# Side-chain substitutions in a minibinder against a DUF1493 domain-containing protein

The target was a DUF1493 domain-containing protein from Bacteroidota.

Target sequence: MEEIKQIEFSKLRHAYITVKSFIENESADDLGSLKTKIVSDLGLTGDDNYFMLTKFIDKFELEYSDFEYDKHFHSETELYDSSAALYNLLVVSVWLPLKTIELLTLNMVHIPKPAFYQPARQVSDMTFRDLLTWYIEGKYIPEGNVKYAIKLH

Starting binder sequence: PTIEELIEEVEEIKNEGVTEENKDKALVVTVQWTYDNGYDGLLSEVFEVFDPDGPYPTPEEGLQALLDILYDLQAEIEAQ

Folding the sequences together gives this model.
């Protein structure tokens, strides 16, 4: 459920400048919009986003008890696990000879498809807007749960 | 709301009167639209219009600068 909160213009301005400067310094890239994604647009994968978020939380003393890193990102180990590649190669090296036997018997012998390493689980990349909201609230807010209505005072 | 609708609203506010109150209204509407639609490249420029130490000290200068920022965005969107 999306909550609409009022925010003073001066607070939003300060938060925007602060968070934008932080992200641009960490990524060595310019932000193009509040929709800019940490992985897809800034290229901060694995440990890069993990360390950036750790610095973000520590520098601004933010609450993170509700934050689930694995919901948003693949870890470095998950992205570069060479064991998965070796496992799938071994599985194929056994399965292909057996599958060839099935073909030679005109499918009289059924060789079931092996259990390959599962594709990477789906994640929901975070955006500049998500980090901005985290900074303003002082704690992690799940996507789409807060929307700001801006006031001068 | 579209960039054209935003521009119309800001122009309407300016036409109601070139006052500090209407400059503030136009800015709030613009920042809200920019935040909602994710055009944060504009936010830095828009925030400059409201900087009390900035280059736009009068309501007339501020309202015109804001409209010029929006016209530039409209042209950029149409060229894309």
């Amino acid at each position: 459920m999306e909550e609409i909160k009022q925010i003073e213009f001066s607070k939003l301005r300060h938060a925007y400048i602060t968070v934008k400067s932080f992200i641009e310094n960490e990524s060595a890239d310019d932000l193009g919009s509040l929709k800019t994604k940490i992985v897809s647009d800034l290229g901060l994968t694995g440990d890069d986003n993990y360390f950036m978020l750790t610095k973000f939380i520590d520098k601004f003393e933010l609450e993170y008890s509700d934050f689930e890193y694995d919901k948003h990102f693949h870890s470095e180990t998950e992205l570069y696990d060479s064991s998965a590649a070796l496992y799938n190669l071994l599985v194929v090296s056994v399965w292909l000879p057996l599958k060839t036997i099935e073909l030679l018997t005109l499918n009289m012998v059924h060789i079931p498809k092996p259990a390959f390493y599962q594709p990477a689980r789906q994640v929901s990349d975070m955006t500049f807007r998500d980090l901005l909201t985290w900074y303003i609230e002082g704690k992690y807010i799940p996507e789409g749960n807060v929307k700001y209505a801006i006031k001068l005072h | 709301p579209t960039i054209e609708e935003l521009i119309e609203e800001v122009e309407e506010i300016k036409n109601e009167g070139v006052t500090e109150e209407n400059k503030d209204k136009a800015l709030v509407v613009t920042v809200q639209w920019t935040y909602d639609n994710g055009y944060d490249g504009l936010l830095s420029e828009v925030f400059e219009v409201f900087d009390p130490d900035g280059p736009y000290p009068t309501p007339e200068e501020g309202l015109q600068a804001l409209l010029d920022i929006l016209y530039d965005l409209q042209a950029e969107i149409e060229a894309q």

All structures of the complex, and all effects on binding drawn from them, were computed rather than measured.

1. The predicted effect of the binder substitutions Phe47→Ile and Asp53→Glu on binding was neutral. In helix 3, isoleucine lay against target Phe9, Arg13 and Tyr16, as phenylalanine had, while loop residue 53 made no lasting contact in either form. A smaller hydrophobic side chain thus seemed adequate in this setting. The starting design was retained.

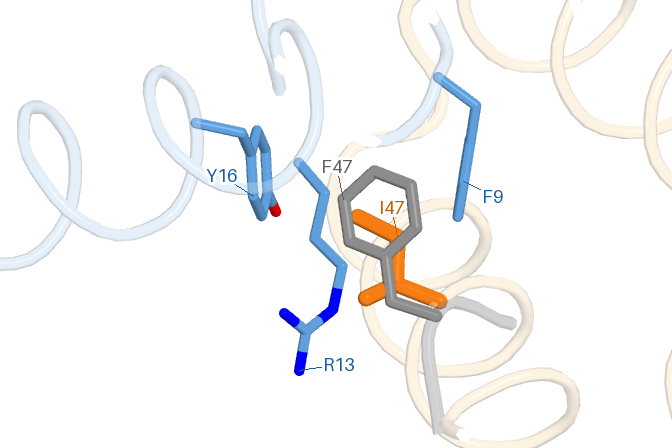
Phe47→Ile beside target Phe9, Arg13 and Tyr16, with the old side chain in gray, the new one in orange and target residues in blue. These views use one predicted model apiece and draw its polar contacts as dashes; the discussion ignores those that don't recur across predictions.

2. Tyr35→Thr with Gly38→Ser, compared with the starting design, was predicted to reduce affinity. Tyr35, in helix 2, had rested against target Leu34, Arg129 and Tyr148 and hydrogen-bonded to Arg129, while the binder's loop residue Gly38 had only grazed the target. The variant could not be placed reliably on the target, so its contacts offered no explanation. Neither substitution was kept.

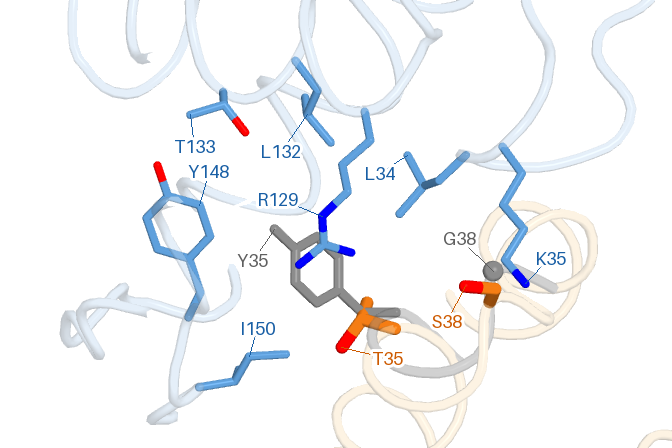
Tyr35→Thr and Gly38→Ser, with target residues including Leu34, Lys35, Arg129 and Tyr148.

3. With Leu27→Gly, the modelled binder appeared to bind much more tightly. This helix 2 residue only brushed target Phe9 before and after, but neighbouring binder Val28 gained contact with that ring, and binder Tyr35 lost contact with target Tyr148. Removing the leucine side chain may have let the helix settle more closely around Phe9. The variant became the best design so far.

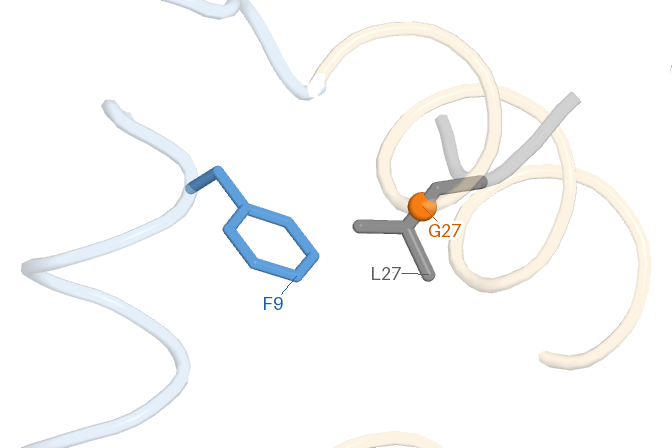
Leu27→Gly beside target Phe9.

4. Asp40→Ser was a probable impairment, and a large one, in predicted binding. In helix 3, aspartate had lain against target Ser33 and Leu34, whereas serine reached only Ser33. The shorter, uncharged side chain presumably fitted this target loop less well, and Asp40 was retained.

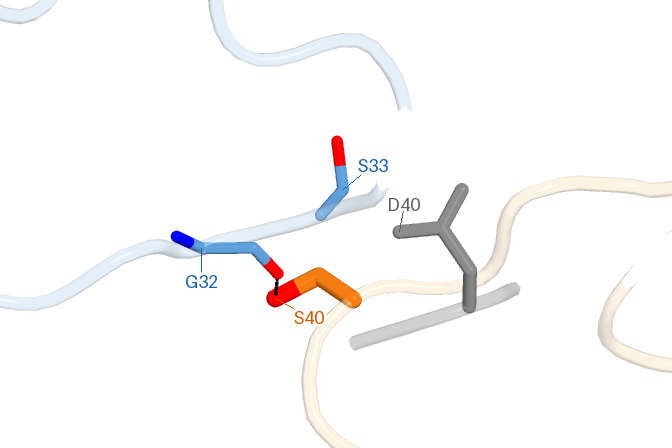
Asp40→Ser near target Gly32 and Ser33, with the earlier binder superimposed on the new pose.

5. Gly27→Ala with Gly41→Glu was computed to be strongly unfavorable for binding. Both glycines had been at the margin of contact; alanine now pressed against target Phe9, and glutamate, in helix 3, against target Ser33. Crowding near Phe9 or a poorly accommodated charge could have outweighed the added contact, but the two effects were not separated. The pair was discarded.

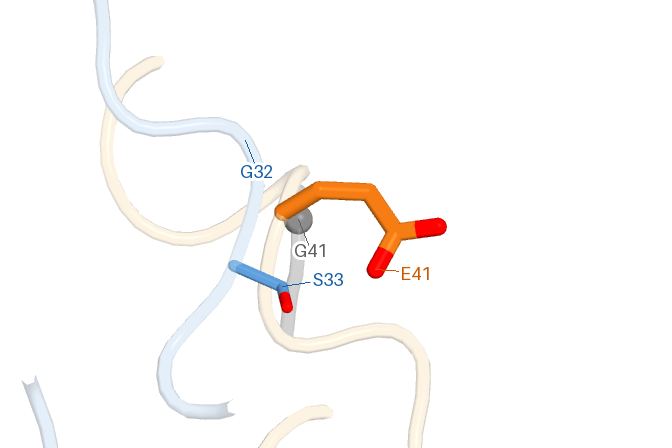
Gly41→Glu beside target Gly32 and Ser33.

6. According to the model, Asp24→Leu with Gly41→Tyr probably boosted affinity. In helix 2, leucine kept the aspartate's contact with target Leu152 and also reached target Phe9, plausibly suiting this nonpolar patch better than a carboxylate. Tyrosine settled against target Ser33, and binder Ser44 exchanged a hydrogen bond to target Tyr16 for packing. Neither substitution could be credited alone, and both were carried forward.

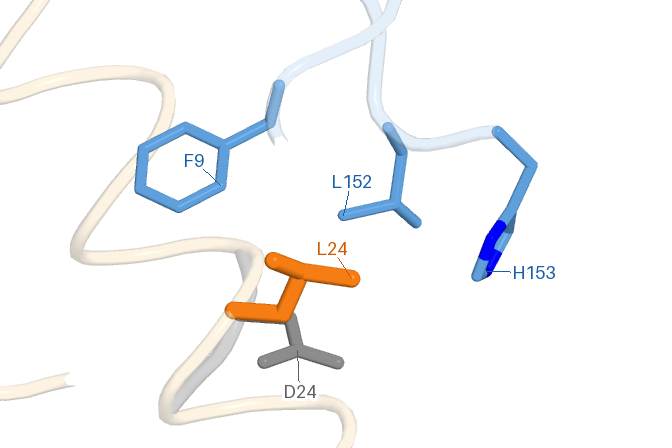
Asp24→Leu among target Phe9, Leu152 and His153.

7. The predicted effect of Phe50→Met on binding was negative. In helix 3, phenylalanine had spanned target Phe9 and Arg13, but methionine met only Phe9, and the backbone hydrogen bond between binder Phe47 and target Arg13 also disappeared. A broad, rigid ring probably covered this part of the target helix better than a flexible chain. Phe50 was retained.

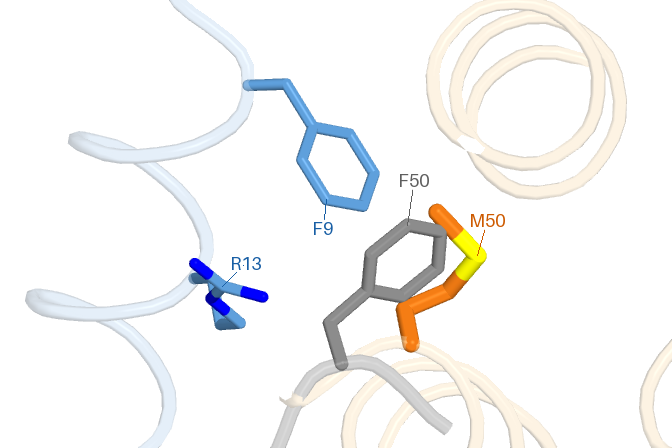
Phe50→Met beside target Phe9 and Arg13.

8. Tyr35→Ile, compared with the best design so far, was predicted to enhance affinity. Tyrosine had contacted target Leu34 and hydrogen-bonded to target Arg129, whereas isoleucine merely skirted target Leu12, Leu34 and Ile150. The contacts did not explain the gain, although a compact nonpolar residue may have suited these aliphatic surroundings. Ile35 was carried forward.

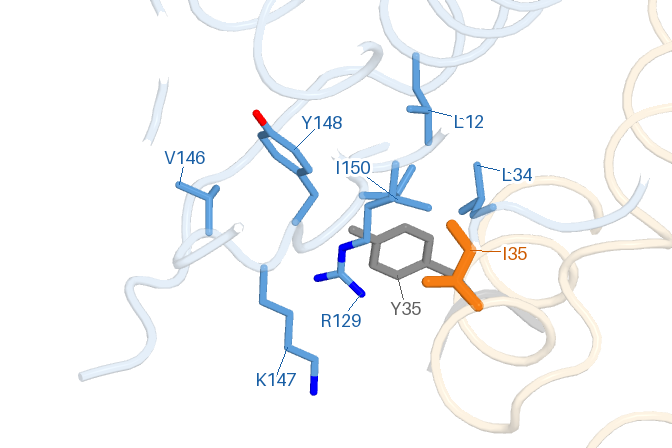
Tyr35→Ile, with target residues including Leu12, Leu34, Arg129 and Ile150.

9. With Glu21→Met and Leu43→Arg, the modelled binder appeared to bind far less tightly. Methionine, in helix 2, gave up the glutamate's hydrogen bond to target His153. In helix 3, leucine had nestled against target Tyr16 and Leu34, but arginine found no stable partner. Binder Leu42 took over those contacts, and binder Asp40 moved from target Ser33 and Leu34 to Lys35. A charge at a hydrophobic position may have displaced the helix, though either substitution could have contributed to the loss. Both were discarded.

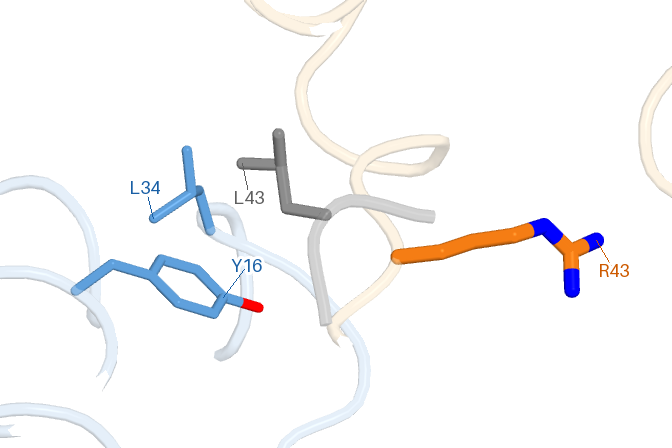
Leu43→Arg beside target Tyr16 and Leu34.

10. Leu43→Met made little probable difference to predicted binding. Methionine preserved the leucine's contacts with target Tyr16 and Leu34, suggesting that nonpolar character mattered more here than exact shape. Leu43 stayed in place.

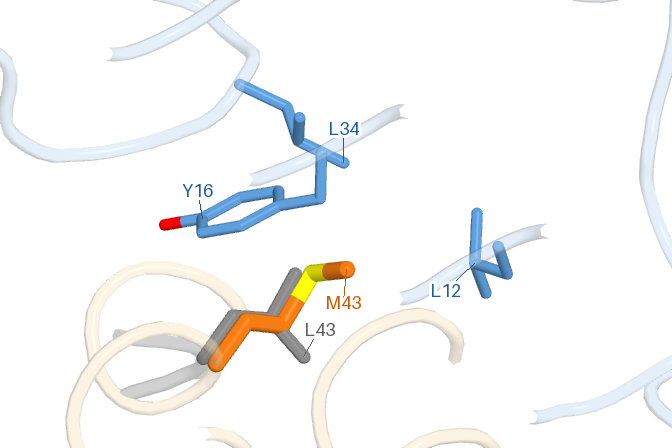
Leu43→Met among target Leu12, Tyr16 and Leu34.

11. Tyr41→Leu with Phe47→Ile was computed to be unfavorable for binding. Leucine kept the tyrosine's contact with target Ser33 and added Gly32. Isoleucine held on to target Arg13 and Tyr16 and gained Ile17, but lost Phe9, Leu12 and the backbone hydrogen bond to Arg13. Because Phe47→Ile had been tolerated in the first variant, the cost may have come from position 41, or from a greater reliance on the Phe47 ring in the altered interface. Neither substitution was kept.

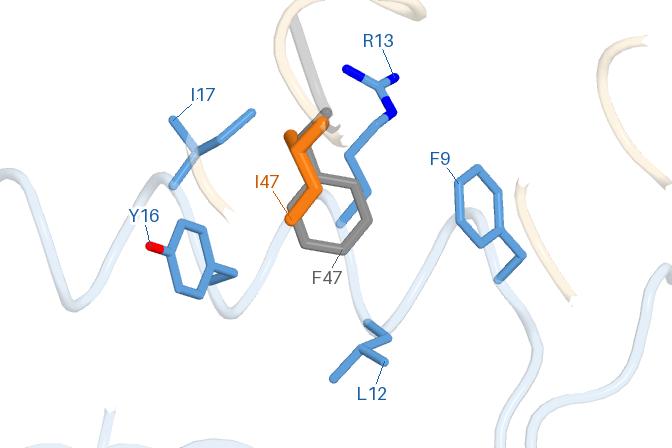
Phe47→Ile among target Phe9, Leu12, Arg13, Tyr16 and Ile17.

12. According to the model, Ser44→Val probably did not alter affinity. This helix 3 position traded a backbone hydrogen bond with target Tyr16 for packing against target Lys20, and the two may have roughly cancelled. Ser44 was retained.

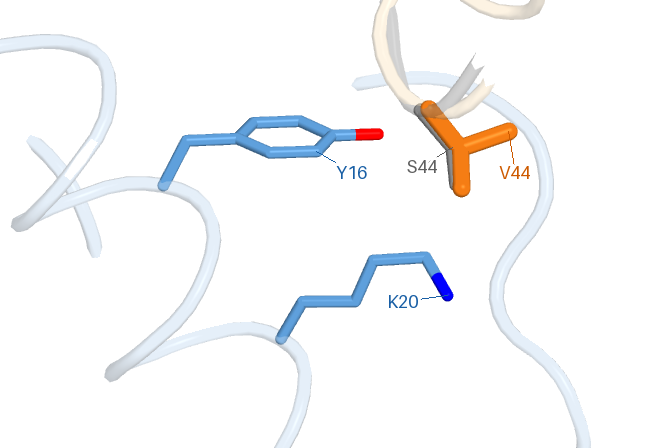
Ser44→Val beside target Tyr16 and Lys20.

13. The predicted effect of Asp51→Phe on binding was neutral. The loop aspartate had made only glancing contact with target Arg13, while phenylalanine reached target Ile17. The backbone hydrogen bond to Arg13 passed from binder Phe47 to Phe50. The added hydrophobic contact brought no evident benefit, and the substitution was not adopted.

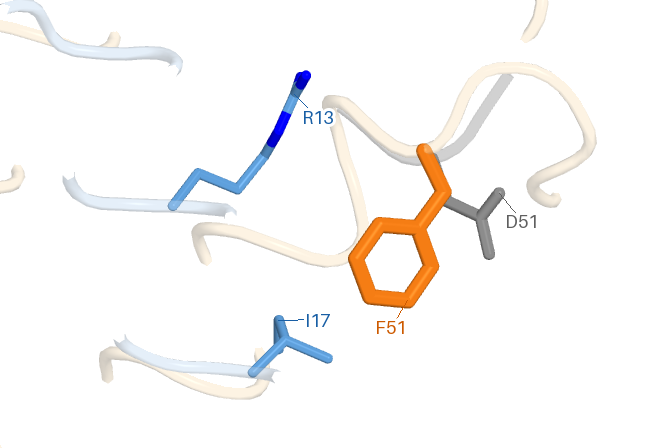
Asp51→Phe beside target Arg13 and Ile17.

14. Lys25→Ile, compared with the best design so far, was predicted to preserve affinity. Both side chains leaned from helix 2 onto target Leu152, so the hydrocarbon portion of lysine probably already supplied what isoleucine could offer. Lys25 was kept.

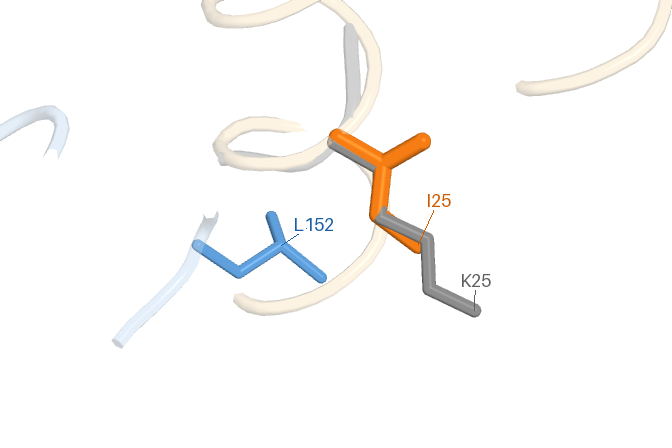
Lys25→Ile beside target Leu152.

15. With Leu24→Phe, the modelled binder appeared to bind about as tightly. Phenylalanine bridged target Phe9 and Leu152 as leucine had, suggesting that the patch accepted either an aliphatic or an aromatic partner. Leu24 was retained.

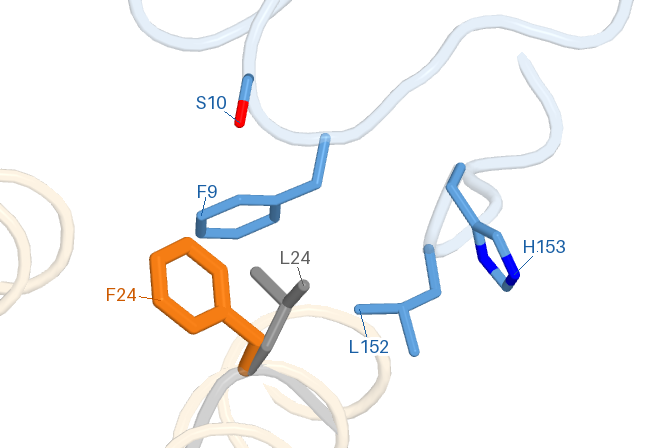
Leu24→Phe among target Phe9, Ser10, Leu152 and His153.

16. Val28→Trp was a probable severe impairment in predicted binding. Valine, in helix 2, had fitted among target Phe9, Ile150 and Leu152. Tryptophan kept the latter two and hydrogen-bonded to the Ile150 backbone, but lost Phe9, while binder Gln32 lost its hydrogen bond to the backbone of target Tyr148. The bulky indole may have disturbed the seating of the helix against the target strand. Val28 was kept.

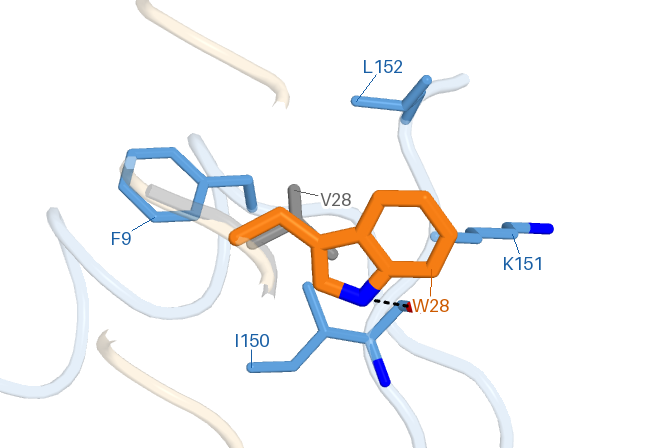
Val28→Trp among target Phe9, Ile150, Lys151 and Leu152.

17. Pro1→Met was computed to be neutral for binding. Neither residue at the binder's amino terminus made a persistent contact with the target, consistent with the lack of effect. The substitution was not adopted.

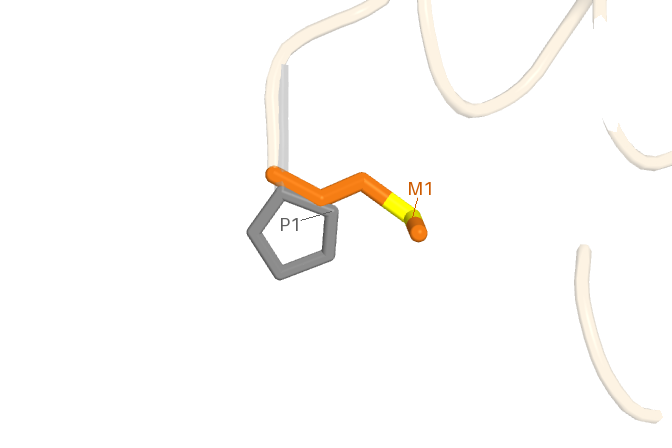
Pro1→Met, with no target residue near enough to be shown.

The best design overall was the eighth variant, which carried Asp24→Leu, Leu27→Gly, Tyr35→Ile and Gly41→Tyr. It was predicted to bind far better than the starting design, and its interface was modelled with confidence.

Final binder sequence: PTIEELIEEVEEIKNEGVTEENKLKAGVVTVQWTIDNGYDYLLSEVFEVFDPDGPYPTPEEGLQALLDILYDLQAEIEAQ

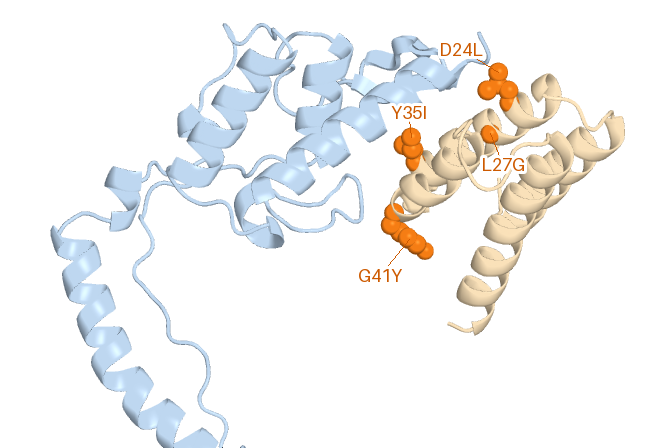
The final complex, with the target in pale blue, the binder in pale orange and the side chains that differ from the start as orange spheres.

Taken together, the predictions favored a closely fitting nonpolar face on binder helix 2, set against target Phe9, Ile150 and Leu152. This meant leucine or phenylalanine at position 24, glycine at 27, a small valine at 28 and isoleucine rather than tyrosine at 35, with either lysine or isoleucine at 25. Binder Val31 completed this face, Gln32 hydrogen-bonded to the backbone of target Tyr148 and Ile150, and binder Asp36 formed a salt bridge with target Lys147, although these positions were never varied. Binder Glu21 added a hydrogen bond to target His153.

On helix 3, the predictions favored aspartate at 40 against target Ser33 and Leu34, leucine or methionine at 43 against target Tyr16 and Leu34, and phenylalanine at 50 against target Phe9 and Arg13. Binder Tyr41 and Phe47 also belonged to the preferred interface, though neither was tested alone. The clearest things to avoid were leucine at 27, the bulk of tryptophan at 28, serine at 40 and methionine at 50. Paired substitutions also cautioned, less conclusively, against introducing charge at 41 or 43.